Client: Which surface does the binder cover? The target is an unannotated protein from Actinomycetota.

Target: MKKFFALTLVVLSGVVPASSAHAATSGQRNALHSAQAYIAMAGFSKAGLTKQLVYERFSKSEARWAVNHVRVSWNAEAVQSARAYLKMTSFSREGLITQLEYEGFTHSQAVYGVRKAYR

Starting binder: MDELKELVAVFFNAARSIVTYKEDGDEEGVKRLRGLLKEAKKKLKKYPGEDDKALRRFLKALEKAIENPGDEAIWRKVRRDFLKVAERLR

Predicted complex (target, then binder):
């Protein structure tokens, strides 16, 4: 008889809409941790980092979630990548823009990165 | 130091770009980036950490991966070794 009171009391508390909206899955958290490790080491485009996480066997949705939640400026990543290349060898301005686009930067990000790094 | 980190980042990103150039059949892009990697190796020899075992393992794996662009197992090793080098350079 008294066991019914305990069961009835808990039924409505199964709703967790707002806290679930903030909770990342284990897969999402691990993908974000991996994204942060890559960004800490090298300049990455958003597209390039997404591909990198898929290569690590994160799902496409986990990789996309991670690159949208990593705290980074993609323009700043383009600057970092452009500067790193210029320390190794000479590039024409246009050649370096093309190289950054091959890395998955948008045209505007590549132009921005090269403009800031070239000099 | 930051310069060694930038060098390691160039190795990794240029190798990834070589794979893309090979997939596109762009032989001039491959040749250009192989030349860049050769210059980067020369610059590496002047850094005190160039004999680091994790770094040497990463570079050896990277060379193998460039010659085997579709081999997921080799590229998984490259990524693992890259992150291990990143940890040691922290």
């Amino acid at each position: 008889m008294k066991k019914f009171f305990a069961l009835t009391l808990v039924v409505l508390s199964g709703v967790v809409p707002a806290s679930s909206a903030h909770a990342a899955t284990s897969g999402q958290r691990n993908a974000l941790h991996s994204a942060q490790a890559y960004i800490a080491m090298a300049g990455f485009s958003k597209a390039g980092l997404t591909k990198q996480l898929v290569y690590e066997r994160f799902s496409k949705s986990e990789a996309r979630w991670a690159v949208n939640h990593v705290r980074v400026s993609w323009n700043a990543e383009a600057v970092q990548s452009a500067r790193a290349y210029l320390k190794m060898t000479s590039f024409s301005r246009e050649g370096l823009i093309t190289q950054l686009e091959y890395e998955g930067f948008t045209h505007s990000q590549a132009v921005y990165g090269v403009r800031k790094a070239y000099r | 130091m930051d310069e060694l980190k930038e060098l390691v980042a160039v190795f990794f990103n240029a190798a990834r770009s070589i794979v893309t150039y090979k997939e596109d059949g762009d032989e001039e892009g491959v040749k250009r980036l192989r030349g860049l990697l050769k210059e980067a190796k020369k610059k590496l020899k002047k850094y005190p950490g160039e004999d680091d075992k994790a770094l040497r393992r990463f570079l050896k794996a990277l060379e193998k991966a460039i010659e085997n662009p579709g081999d997921e197992a080799i590229w998984r090793k490259v990524r693992r070794d890259f992150l291990k080098v990143a940890e040691r350079l922290r």

Consultant: A mostly helical face. The binder's first helix runs across target M41, F44, M88 and Y102, its second meets M88 and F91, and its fourth lies against Y38 and Y55. All structures and binding outcomes here are computed estimates, with none measured.

Client: How do L33M and E72D together alter the interaction?

Consultant: They enhance it, in the prediction, and this mutant becomes the running best. Binder M33 rests on target Q99 as leucine did. The shorter D72 keeps the salt bridge to target R57 and now packs against it too. Neither change can be credited alone.

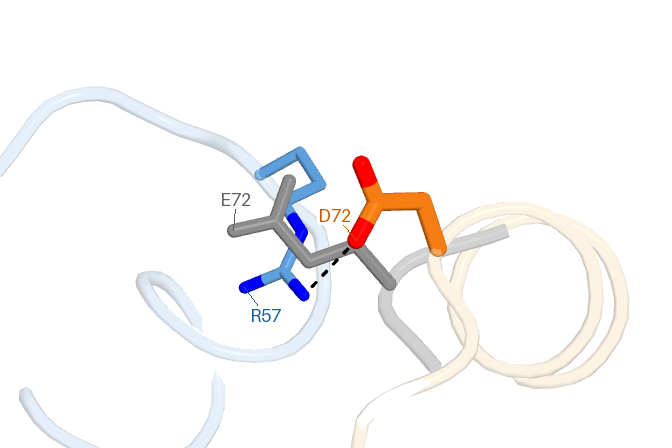
E72D beside target R57, with the old side chain gray, the new one orange and target residues blue. Only one of the repeated predictions is pictured each time, with dashes for its possible hydrogen bonds; a bond that most other predictions lack is treated as absent in the text.

Client: Would Y21W with R79L make a stronger or weaker candidate?

Consultant: Much weaker, the prediction suggests. Tryptophan still touches target Y102 but, lacking tyrosine's hydroxyl, gives up the hydrogen bond to target Q99. Binder L79 lies against target Y38, Q52 and E56, where arginine met E56 and F58. Either change could be responsible.

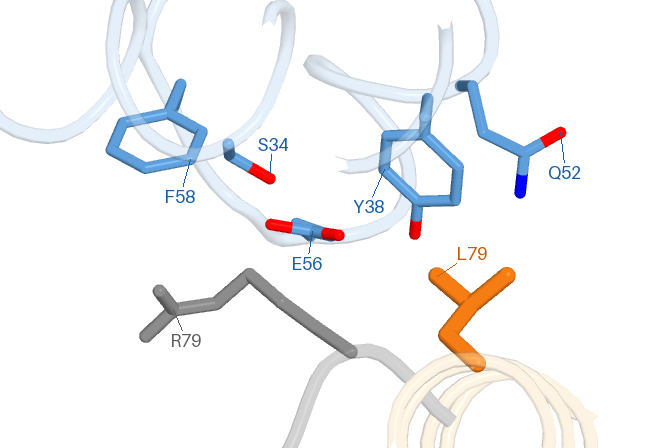
R79L with target Y38, Q52, E56 and F58.

Client: What does R16M do to affinity?

Consultant: It sharply reduces predicted affinity. Arginine lies against target F44, whereas methionine shifts to target Q52 and Y55. That shift alone doesn't explain so large a drop.

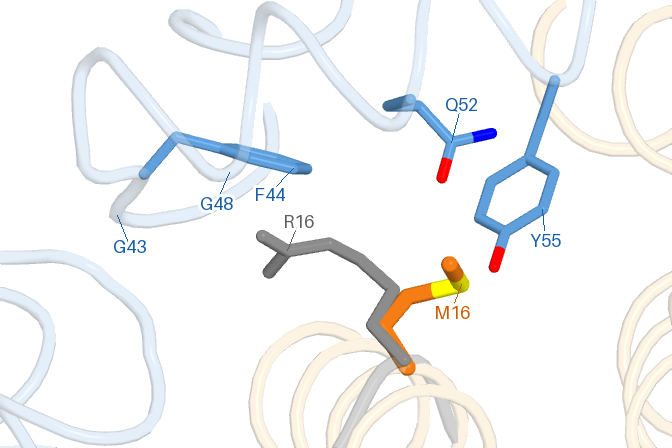
R16M with target F44, Q52 and Y55.

Client: Is R79G worse at binding than the running best?

Consultant: No, it is predicted to be far better, and it is carried forward. Arginine's contacts with target E56 and F58 give way to a backbone hydrogen bond with target Y38. Binder N13 and A14 also reach target E103 and Y85. Removing the side chain probably lets the fourth helix sit closer and the whole binder settle.

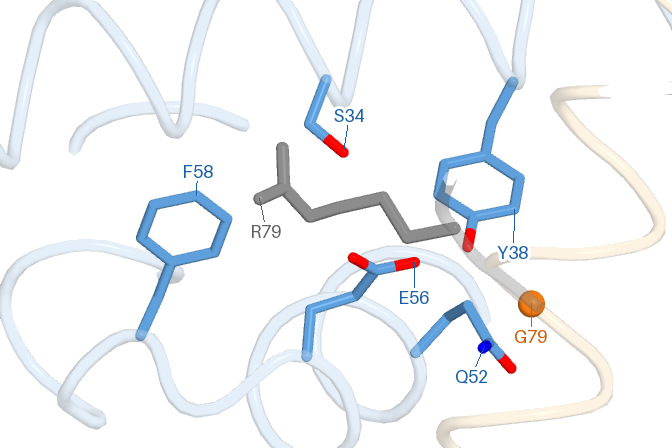
R79G with target Y38, E56 and F58.

Client: What would you anticipate from combining R16M, L83Y, A86V and L89V?

Consultant: A steep predicted decline. In the running best, binder R16 touches target F44, L83 touches target A37 and Y38, and both A86 and L89 touch target M41. The mutant has no reliable modelled placement, so its contacts can't be interpreted, though R16M is already costly alone.

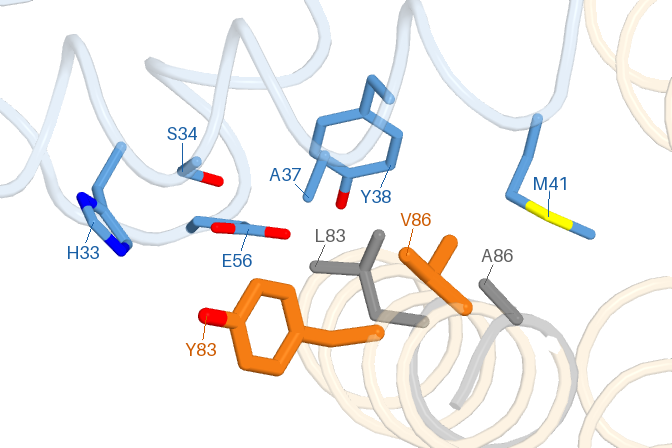
L83Y and A86V with target A37, Y38 and M41.

Client: Do L7S and T20R compromise binding?

Consultant: Yes, predicted binding is weaker. Small, polar serine only grazes target M88, which leucine packs against. Binder R20 keeps threonine's contact with target Y102 and adds a hydrogen bond to its backbone. Lost hydrophobic packing is a plausible cause, but the pair doesn't isolate it.

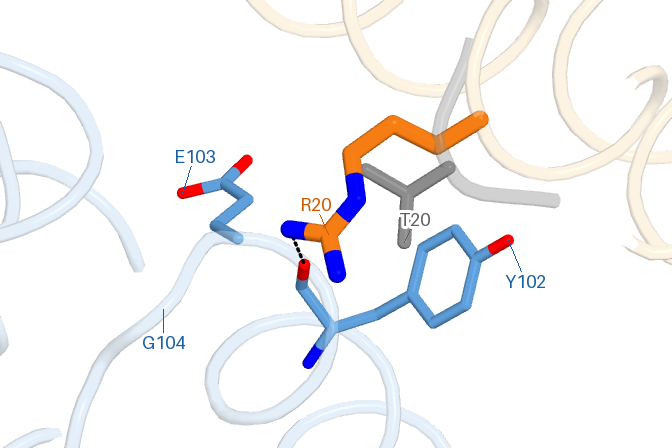
T20R with target Y102 and E103.

Client: How is the interaction affected by R16L plus A86D?

Consultant: It is greatly diminished in the model. Binder L16 loses target F44 and finds no lasting partner. D86 still touches target M41, but puts a charge against a hydrophobic side chain, which may be costly.

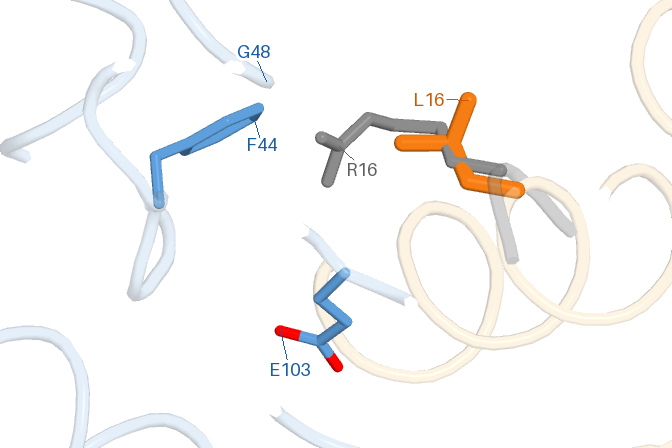
R16L with target F44 and E103.

Client: Is A86G a stronger candidate or a weaker one?

Consultant: Neither; it is predicted to be about equivalent, and the running best stands. Without alanine's methyl group, the position only brushes target M41, so that contact seems dispensable.

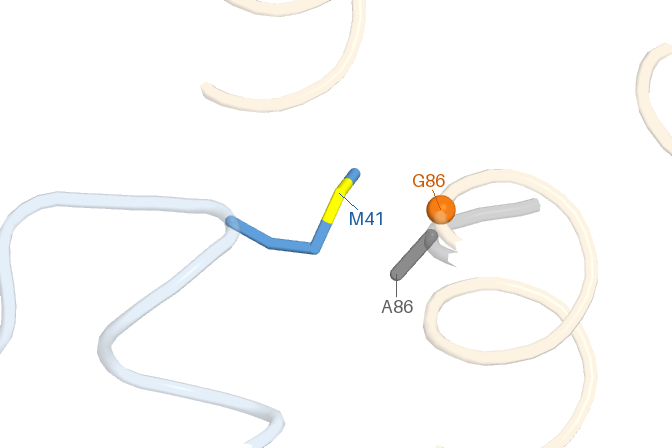
A86G beside target M41.

Client: What happens to affinity with R16E, T20R, K43R and A86G?

Consultant: Predicted affinity rises, and all four enter the running best. Binder R20 hydrogen-bonds to the backbone of target Y102, despite the like charge of target K51 nearby. R43 keeps lysine's packing on target M88 and adds a hydrogen bond to the backbone of target K87. G86 skims target M41, and E16 has no stable contact, so arginine's hold on target F44 isn't essential in this combination. The new backbone bonds may help, but no change is singled out.

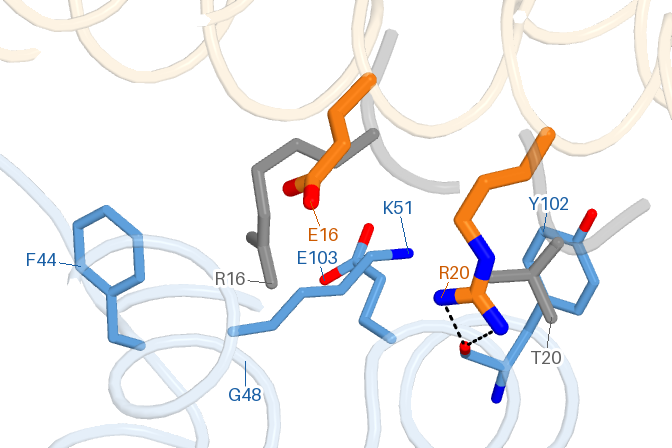
T20R and R16E with target F44, K51 and Y102.

Client: Does E6L bind worse than the running best?

Consultant: No, their predicted binding is comparable, and E6 stays. Leucine keeps the packing against target A84 and K87 but cannot form the salt bridge to K87. That ion pair apparently adds little.

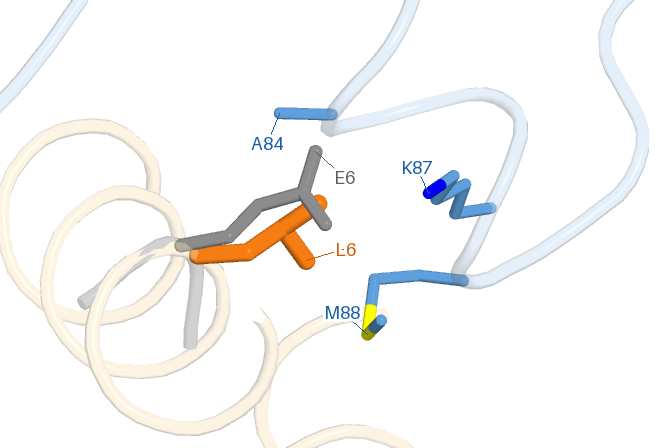
E6L with target A84 and K87.

Client: What outcome would you expect from M33Q?

Consultant: A large decline in predicted binding. Methionine packs against target F91 and Q99, while glutamine only hydrogen-bonds to Q99. Binder Y21 loses its own bond to Q99, and binder N13 its bond to the backbone of target G43. A polar amide seems a poor substitute for hydrophobic packing here.

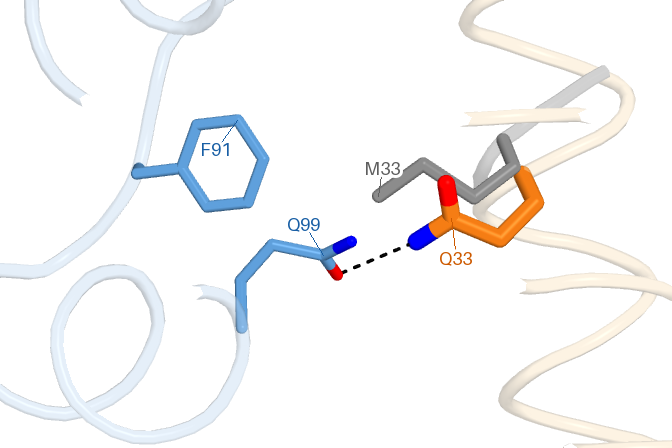
M33Q with target F91 and Q99.

Client: Is binding compromised by V10A with R76N?

Consultant: Yes, severely, by the prediction. Alanine keeps target M88 but no longer reaches target A84. Asparagine trades arginine's packing across target Y55, E56 and R57 for a hydrogen bond to the Y55 backbone. Both shorten a side chain and surrender contact, so either may matter.

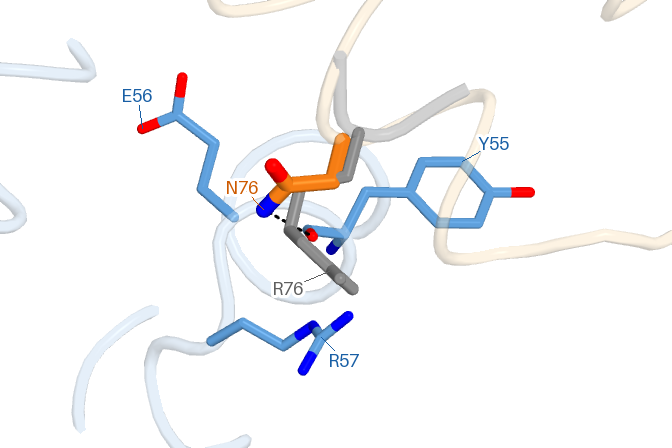
R76N with target Y55, E56 and R57.

Client: How do L7A and L36V alter the interaction?

Consultant: They leave it essentially unaltered in the model, and neither is kept. Binder A7 still touches target M88. V36 holds target Y85 and F91 while letting go of M88 and T89. Smaller nonpolar residues appear adequate at both positions.

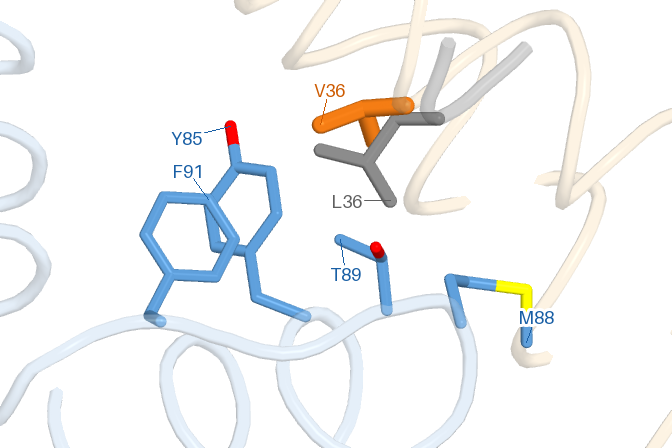
L36V with target Y85, M88, T89 and F91.

Client: Would L7H be stronger or weaker?

Consultant: Weaker, according to the prediction. Histidine still meets target M88, but the bond from binder N13 to target G43 disappears. Since the alanine mutant holds up while the serine and histidine mutants slip, position 7 probably needs nonpolar character more than size.

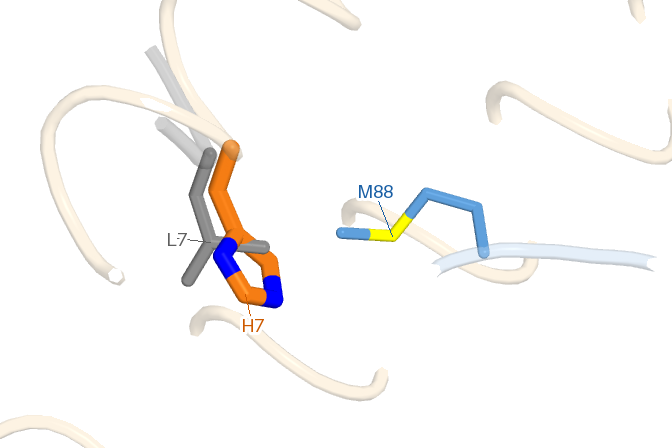
L7H beside target M88.

Client: What does D72G do to affinity?

Consultant: It leaves predicted affinity about where it is, so D72 remains. In the running best, this aspartate rests on target Y55 and no longer pairs with target R57. Glycine hardly reaches Y55, suggesting that the side chain contributes little.

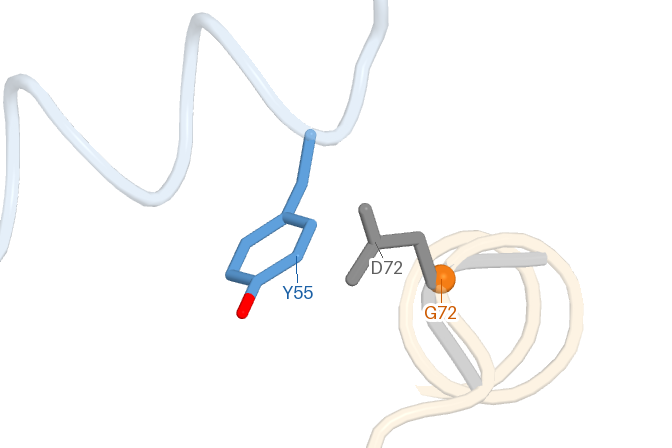
D72G beside target Y55.

Client: Is R20E worse than the running best?

Consultant: No, they are comparable in the prediction, and R20 stays. Glutamate turns the like-charge pairing with target K51 into a salt bridge, but loses arginine's hydrogen bond to the backbone of target Y102. The effects may cancel. Both residues pack on Y102 and bond to it through their own backbone.

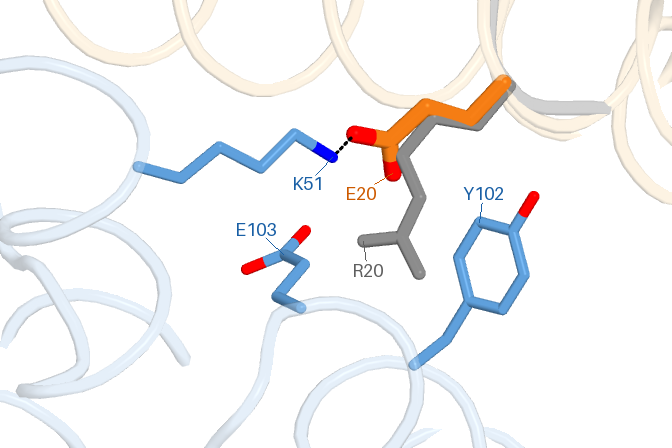
R20E with target K51 and Y102.

Client: Which design comes out best overall?

Consultant: The one carrying R16E, T20R, L33M, K43R, E72D, R79G and A86G. Its modelled interface is confident, and it is predicted to bind far better than the starting binder.

Final binder: MDELKELVAVFFNAAESIVRYKEDGDEEGVKRMRGLLKEAKKRLKKYPGEDDKALRRFLKALEKAIENPGDDAIWRKVGRDFLKVGERLR

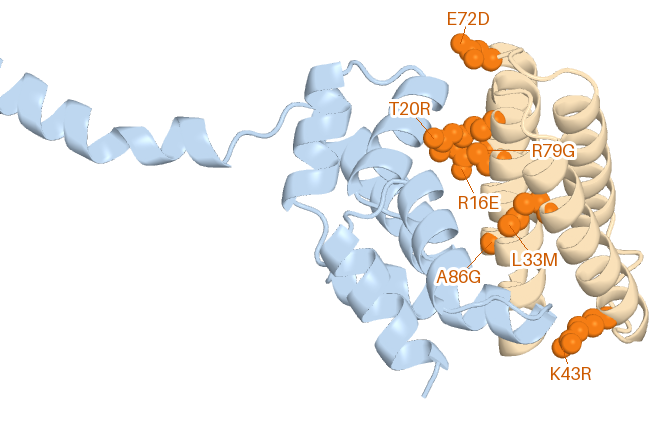
The final complex, with the target pale blue, the binder pale orange and side chains that differ from the start as orange spheres.

Client: So what does this target want from a binder?

Consultant: The predictions favor glycine at binder position 79, whose backbone bonds to target Y38, with binder F12, F82 and L83 packed around that tyrosine. They favor nonpolar side chains at 33, against target F91, and at 7, against target M88. Smaller ones seem acceptable at 7 and 36.

They also favor keeping binder N13 bonded to the backbone of target G43, since each mutant that loses this bond fares worse. Binder Y21, V10 and R76 look worth preserving, though the evidence comes from paired changes. Position 20 can carry either charge while packing on target Y102, and salt bridges from 6 and 72 appear optional.

The changes to avoid, by these predictions, are glutamine at 33, polar residues at 7 and methionine at 16. Leucine at 16 and aspartate at 86 are suspect too, although they only appear together.